Biochemist: The target is UPF0342 protein EDD71_105161, from Clostridiaceae, or possibly one domain of it. Its sequence is: MSVYDKAHELARALKVAPEVVEYKRALDKIKANEKNKKMVDDFRNKQIEMYKLKMEGKEPSKEQMDAINNLMGIISLNSDIREFLGAEMRFSRLWEDIMKILGDAVDIDLDFGQNK

The starting binder is an antibody Fv: VH: EVQLQESGPGLVKPSQSLSLTCTVTGYYNALFIEFNWLRQLPGNKLEWMGYILENGITYYNPSLKRRISITRDTSKNQFFLQLNSVTTEDTATYYCARSGLRKDFGMDYWGQGTSVTVSS VL: DIQMTQTTSSLSASLGDRVTISCRASQDISNQLNWYQQKPDGTVKLLIYYTDFLDSGVPSRFSGSGSGTDYSLTISNLDQDDIATYFCQQSRSTPYTFGGGTKLEIK

In silico complex, binder last:
Amino acid sequence: MSVYDKAHELARALKVAPEVVEYKRALDKIKANEKNKKMVDDFRNKQIEMYKLKMEGKEPSKEQMDAINNLMGIISLNSDIREFLGAEMRFSRLWEDIMKILGDAVDIDLDFGQNK
Amino acid sequence: EVQLQESGPGLVKPSQSLSLTCTVTGYYNALFIEFNWLRQLPGNKLEWMGYILENGITYYNPSLKRRISITRDTSKNQFFLQLNSVTTEDTATYYCARSGLRKDFGMDYWGQGTSVTVSS
Amino acid sequence: DIQMTQTTSSLSASLGDRVTISCRASQDISNQLNWYQQKPDGTVKLLIYYTDFLDSGVPSRFSGSGSGTDYSLTISNLDQDDIATYFCQQSRSTPYTFGGGTKLEIK
């Protein structure tokens, strides 16, 4: 049985996994409400900004922190957005678990050629 | 590991205010953290009283909203409950608890609880 | 407000038994249902979040199921340490609300 046969079996299992199905459903509910869609888009853009600062070794400004904290407060009241963020977290955990299983099985030294 | 501990007086007179402190220790690395106050009334009745977010925004149970205040001191990793105009019906065990997005807002850390009696 | 109902207030069972505790919500809570264990000394511990995810360190003999308005907690191979009161709780919307609890006793 080929590696490709097993990969297609995994893909079929993913299509029906609760984490994937619920993520898709919650996303569709967000898309159906333009206000919620905008809040989710704004939140993701701010997350991207924070990630870029971390990659550059920088700290966010007070204004940047206030903006994301205020948006977090508004999002916390919205049951559909909280449901979506929860579904995204559960999907991300499933994905990380799968990547860990595959990584452990292959066990390739990714630090090859990097020594201190 | 995250730990929570309630502290405050165990006896309060009717019409006075109940004040409790929750001290939080340990590591947090999570988004959308809620710091909750709860109480257990006679008959095993658990009631969520409210929470405060990391940014200071509060949400209260409507049954208590005119009497309750939750605040925090980020420099000491503490948050506080004040319940005004108490009656004997406020006699309960009070808990603080943490919830957040990582556990779908399940309360994954609780204090041990502190008993409060309201009587003359 | 979403009302949570646990119709069974107490259960008696034997060591090694399998028991199921039911919880019903007054409206659809989209699987945002948590289970807690309260020991006789009053300490509270999260067992299960989002219907069927075990919290860290919870034995696999605990499991959750359900959807919509109907949820359950199953405890297999009952152990002496399982003497406690079990609460369901919805985190769908504020105010968060709890069931009335189910007290488990071992014969």
């Amino acid at each position: 049985m080929s590696v490709y046969d097993k990969a297609h079996e995994l893909a079929r299992a993913l299509k029906v996994a609760p984490e994937v199905v619920e993520y898709k459903r919650a996303l569709d509910k967000i898309k159906a409400n333009e206000k919620n869609k905008k809040m989710v888009d704004d939140f993701r853009n701010k997350q991207i900004e924070m990630y870029k600062l971390k990659m550059e070794g920088k700290e966010p400004s007070k204004e940047q922190m206030d903006a994301i904290n205020n948006l977090m407060g508004i999002i916390s009241l919205n049951s559909d957005i909280r449901e979506f963020l929860g579904a995204e977290m559960r999907f991300s955990r499933l994905w990380e678990d799968i990547m860990k299983i595959l990584g452990d099985a292959v066990d390739i030294d990714l630090d090859f050629g990097q020594n201190k | 590991e995250v730990q929570l501990q309630e502290s405050g007086p165990g006896l309060v007179k009717p019409s006075q205010s109940l004040s409790l402190t929750c001290t939080v220790t340990g590591y947090y690395n999570a988004l959308f953290i809620e710091f909750n106050w709860l109480r257990q009334l006679p008959g095993n009745k658990l009631e969520w009283m409210g929470y405060i977010l990391e940014n200071g925004i509060t949400y209260y149970n409507p049954s208590l909203k005119r009497r309750i205040s939750i605040t925090r001191d980020t420099s000491k990793n503490q948050f506080f409950l004040q319940l005004n105009s108490v009656t004997t019906e406020d006699t309960a065990t009070y808990y603080c608890a943490r919830s957040g997005l990582r556990k779908d807002f399940g309360m994954d850390y609780w204090g041990q609880g502190t008993s409060v009696t309201v009587s003359s | 407000d979403i009302q949570m109902t646990q119709t069974t207030s107490s259960l008696s069972a034997s060591l090694g038994d399998r028991v199921t505790i039911s919880c019903r919500a007054s409206q659809d809570i989209s699987n945002q249902l948590n289970w807690y264990q309260q020991k006789p000394d009053g300490t509270v511990k999260l067992l299960i979040y989002y219907t069927d995810f075990l919290d860290s360190g919870v034995p696999s003999r605990f499991s959750g199921s359900g959807s919509g308005t109907d949820y359950s907690l199953t405890i297999s191979n009952l152990d002496q340490d399982d003497i406690a009161t079990y609460f369901c709780q919805q985190s769908r919307s504020t105010p968060y609300t709890f069931g009335g609890g189910t007290k488990l006793e071992i014969k």

Where does it sit?

Structural biologist: On a helical surface, where the target's hydrophobic Phe43, Met72, Ile75, Leu77, Leu85 and Met89 lie alongside its charged Glu22, Asp80, Arg82, Glu83, Arg90 and Arg93. None of these binders has been made or assayed, so every structure and outcome is a prediction. I label antibody residues HC or LC, for heavy or light chain, and number sequentially along each chain; unlabelled residues are the target's.

Biochemist: The first candidate combines HC Tyr59→Met and LC Tyr49→Met. What happens?

Structural biologist: HC Tyr59 rests against Leu77, and LC Tyr49, in the framework, hydrogen-bonds to Arg93. Computed binding is about unchanged, so the starting design remains the current lead. The pose shifts, with HC Met59 finding no lasting partner and LC Met49 meeting Met89. That new packing may offset the losses.

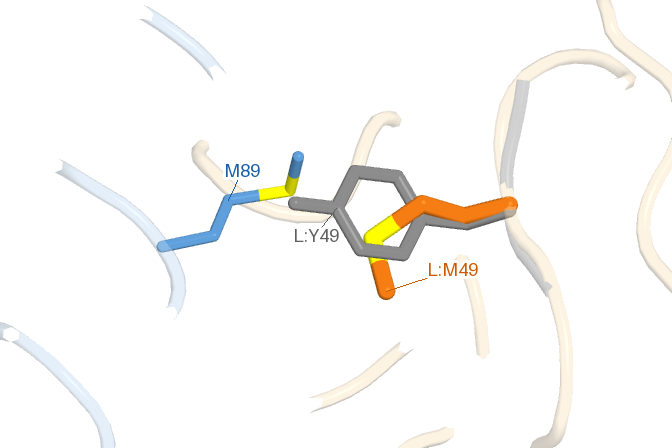
LC Tyr49→Met near Met89, with the old binder laid onto the new pose, the old side chain gray, the new one orange and the target blue. The close-ups each come from a single predicted structure, whose polar contacts are dashed; only those that persist from model to model count as bonds in the text.

Biochemist: What about HC Leu101→Thr with LC Tyr50→Ile?

Structural biologist: The leucine, in CDR-H3, lies against Leu85 and Met89, while the tyrosine, in CDR-L2, both contacts and hydrogen-bonds to Glu22 and Arg90. The pair is predicted to bind worse and is dropped. No reliable pose emerges. Losing hydrophobic bulk or the tyrosine hydroxyl could each be responsible.

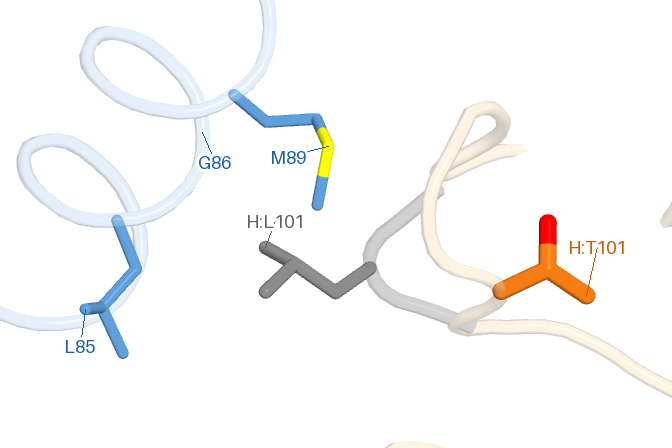
HC Leu101→Thr, overlaid on the earlier pose beside Leu85, Gly86 and Met89.

Biochemist: And LC Phe53→Tyr?

Structural biologist: This CDR-L2 ring leans on Arg90. The predicted effect is negative, and the current lead stands. The candidate cannot be placed with confidence, so the contacts don't explain the cost of an added hydroxyl.

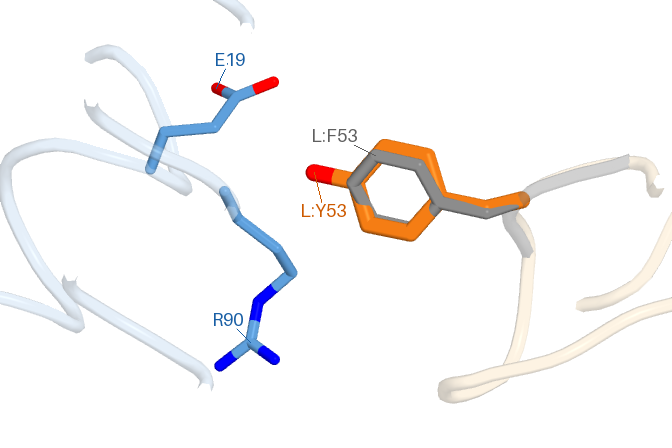
LC Phe53→Tyr, overlaid on the earlier pose beside Glu19 and Arg90.

Biochemist: How does HC Glu54→Trp fare?

Structural biologist: The glutamate, in CDR-H2, has no consistent target contact. Computed binding goes down sharply, and the swap is discarded. Without a dependable pose, I can only suggest that the large indole crowds the loop or that the charge matters indirectly.

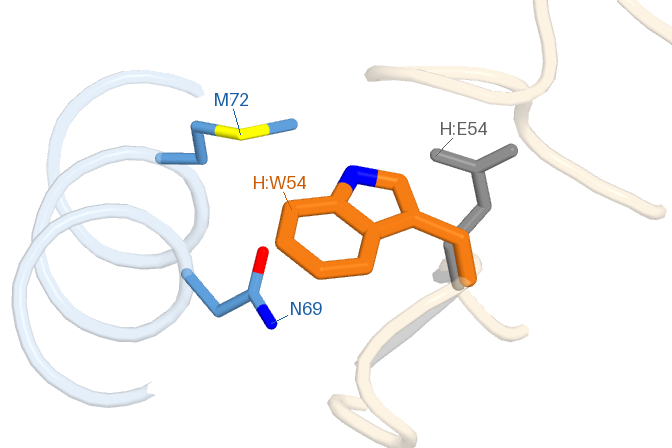
HC Glu54→Trp, overlaid on the earlier pose beside Asn69 and Met72.

Biochemist: What comes of HC Tyr51→Gln plus LC Ser30→Ala?

Structural biologist: The tyrosine, in CDR-H2, grazes Ser76 and Arg82, and the serine, in CDR-L1, just reaches Glu83. This candidate is strongly disfavored by the calculation and is set aside. Its pose is uncertain. The ring may support the interface more than its light contacts imply, but the swaps can't be separated.

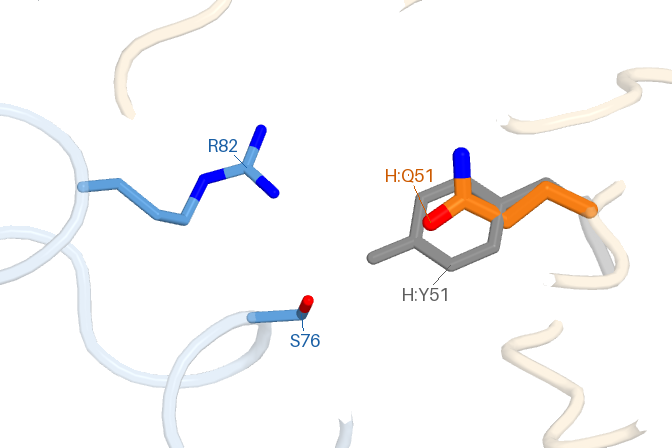
HC Tyr51→Gln, overlaid on the earlier pose beside Ser76 and Arg82.

Biochemist: Suppose HC Tyr51→Trp is paired with LC Phe53→Tyr.

Structural biologist: As before, HC Tyr51 skims Ser76 and Arg82, and LC Phe53 lies on Arg90. The modelled interface improves greatly, making this the current lead. HC Trp51 settles against Ser76 and Leu77, while LC Tyr53 keeps Arg90 and adds packing and a hydrogen bond with Glu19. Arg82 also gains a hydrogen bond to the LC Ser91 backbone and packing from LC Tyr96. Since the LC swap alone is disfavored, the tryptophan probably makes the difference, perhaps by filling space better, though it may need its partner.

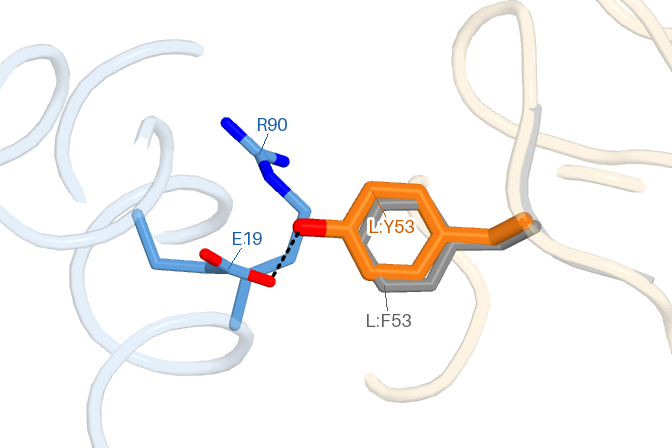
LC Phe53→Tyr with Glu19 and Arg90.

Biochemist: From there, what does LC Tyr49→Asp do?

Structural biologist: It replaces the tyrosine that hydrogen-bonds to Arg93. The predicted effect is strongly negative, so the tyrosine stays. There is no trustworthy pose. An acid near arginine sounds attractive, but aspartate may be too short to reach, and it lacks the bulk of tyrosine or methionine.

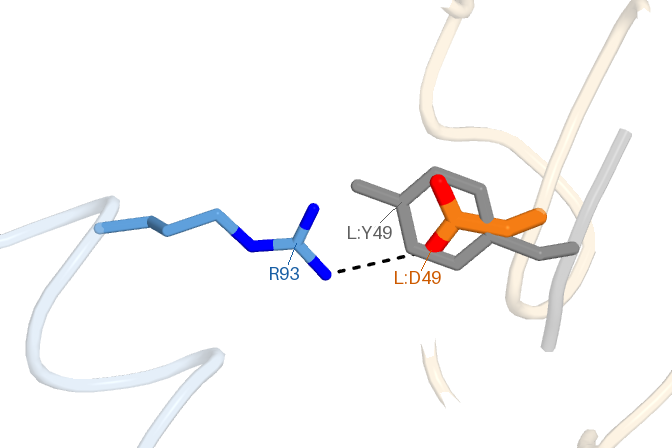
LC Tyr49→Asp with Arg93.

Biochemist: And HC Trp51→Phe together with HC Asp104→Glu?

Structural biologist: The tryptophan covers Ser76 and Leu77; the aspartate, in CDR-H3, sits against Arg90 in a salt bridge. The modelled interface deteriorates, and neither swap is kept. HC Phe51 retains only Leu77, and HC Glu104 preserves the bridge without the packing. Either could loosen the fit.

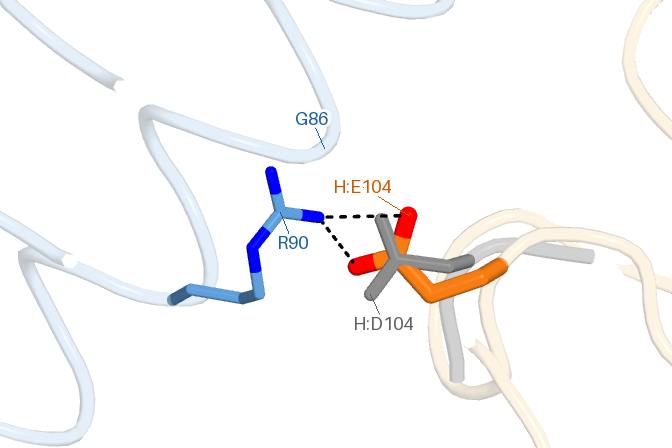
HC Asp104→Glu with Gly86 and Arg90.

Biochemist: How about LC Asn31→Lys and LC Thr94→Phe?

Structural biologist: The asparagine, in CDR-L1, brushes Glu22, and the threonine, in CDR-L3, hardly reaches Leu77. This candidate is predicted to bind better and becomes the current lead. LC Lys31 forms a salt bridge with Glu22, and LC Phe94 nestles against Leu77 and Arg82, although LC Tyr96 gives up its packing on Arg82. Both swaps turn marginal contacts into fuller ones, so either or both may contribute.

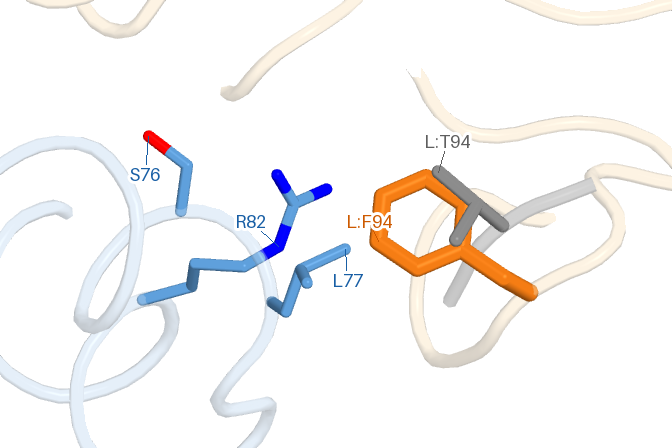
LC Thr94→Phe with Ser76, Leu77 and Arg82.

Biochemist: What follows from HC Phe105→Arg with LC Ser30→Glu?

Structural biologist: The CDR-H3 phenylalanine lies against Arg82, and the serine lightly touches Glu83. Computed binding goes down, leaving the current lead in place. HC Arg105 still contacts Arg82 but puts positive charges together. LC Glu30 bridges to Lys29 yet sits near the equally negative Glu83, and the LC Arg92 backbone loses its hydrogen bond to Ser79. Repulsion at either position may outweigh the new bridge.

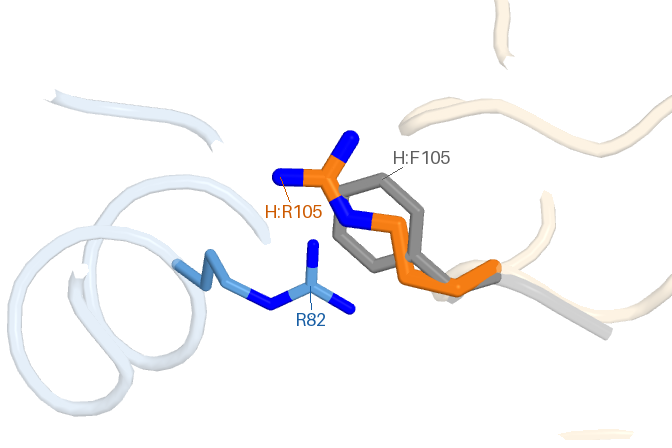
HC Phe105→Arg with Arg82.

Biochemist: And HC Phe105→Lys alone?

Structural biologist: That removes the same ring from Arg82. The candidate is predicted to bind far worse, so phenylalanine is retained. The lysine scarcely meets Arg82, and both the HC Glu34 salt bridge to Arg82 and the LC Arg92 backbone bond to Ser79 disappear. I infer that a neutral ring holds Arg82 in place better than a flexible cation does.

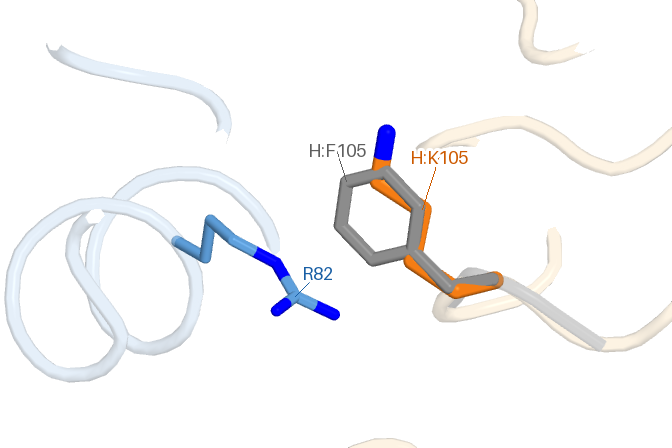
HC Phe105→Lys with Arg82.

Biochemist: What of HC Leu31→Ser plus LC Tyr53→Glu?

Structural biologist: The CDR-H1 leucine touches Met72 in the starting design but has no stable contact in the current lead. The tyrosine hydrogen-bonds to Glu19 and rests on Arg90. The predicted effect is roughly neutral, and the swaps aren't carried forward. Neither new residue engages the target steadily, suggesting that the tyrosine's contacts are dispensable here, unless the serine compensates.

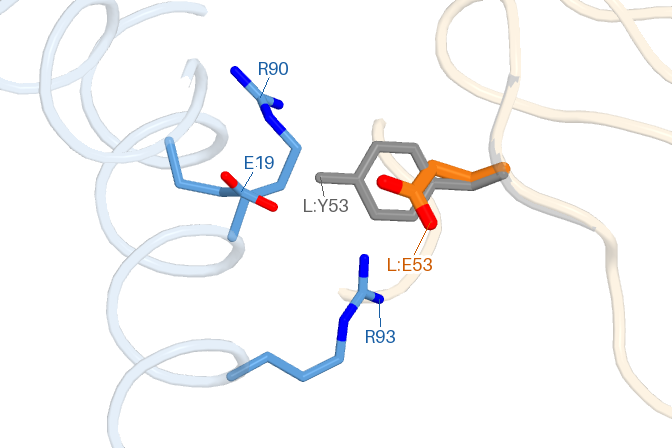
LC Tyr53→Glu with Glu19, Arg90 and Arg93.

Biochemist: What does HC Arg102→Asp give?

Structural biologist: This CDR-H3 residue hydrogen-bonds through its backbone to Arg93. The swap is favored by the calculation and joins the current lead. HC Asp102 keeps that bond and shows no new salt bridge. The likely benefit is relief of repulsion, since the starting model puts HC Arg102's charge close to Arg93.

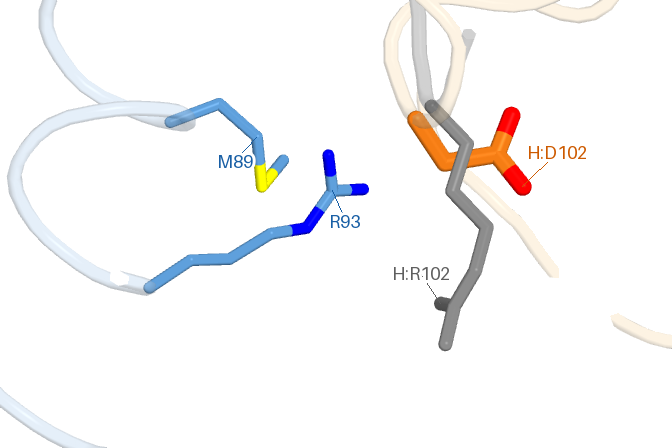
HC Arg102→Asp with Met89 and Arg93.

Biochemist: And LC Tyr50→Trp?

Structural biologist: The tyrosine packs against Glu22 and Arg90 and hydrogen-bonds to both. With tryptophan the modelled interface deteriorates, so it isn't adopted. The packing survives but the hydrogen bonds vanish, pointing to the hydroxyl, which isoleucine also lacks.

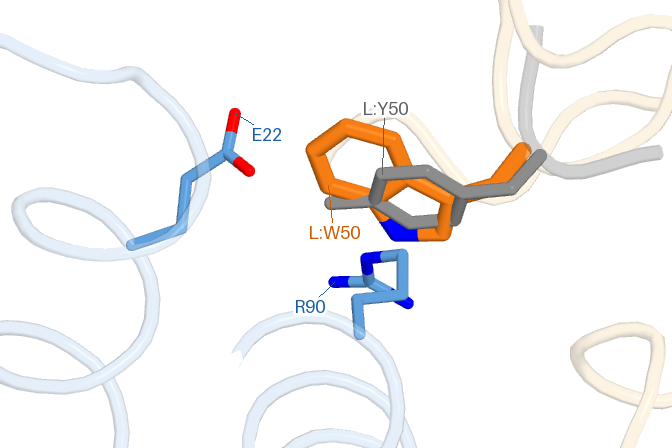
LC Tyr50→Trp with Glu22 and Arg90.

Biochemist: Which design comes out best overall?

Structural biologist: The one carrying HC Tyr51→Trp, HC Arg102→Asp, LC Asn31→Lys, LC Phe53→Tyr and LC Thr94→Phe. It is predicted to bind far better than the start, with a confidently modelled interface: VH: EVQLQESGPGLVKPSQSLSLTCTVTGYYNALFIEFNWLRQLPGNKLEWMGWILENGITYYNPSLKRRISITRDTSKNQFFLQLNSVTTEDTATYYCARSGLDKDFGMDYWGQGTSVTVSS VL: DIQMTQTTSSLSASLGDRVTISCRASQDISKQLNWYQQKPDGTVKLLIYYTDYLDSGVPSRFSGSGSGTDYSLTISNLDQDDIATYFCQQSRSFPYTFGGGTKLEIK

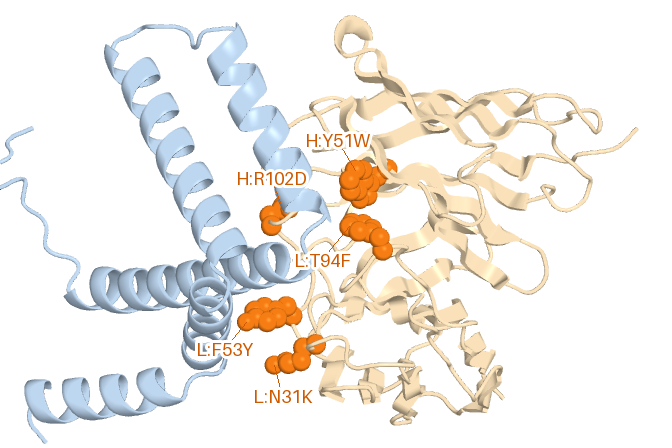
The whole final complex, with the target pale blue, the binder pale orange and side chains that differ from the start as orange spheres.

Biochemist: So what does this target want from a binder?

Structural biologist: The predictions favor hydrophobic cover for its helices: HC Phe32 on Phe43, Met72, Ile75 and Leu85, HC Leu101 on Leu85 and Met89, and large aromatics at HC 51 and LC 94 around Leu77. In the models, Arg82 is best served by an acid at HC 34, a neutral ring at HC 105 and hydrogen bonds from LC Ser91 and LC Tyr96. Arg90 pairs with aspartate at HC 104 and tyrosine at LC 50.

Around these, the calculation favors complementary charge, with HC Asp102 near Arg93, LC Lys31 at Glu22, and LC Arg92 at Asp80 and Glu83, though only the first is examined in isolation. It disfavors cations at HC 105, aspartate at LC 49, tryptophan at HC 54 and losing the hydroxyl of LC Tyr50.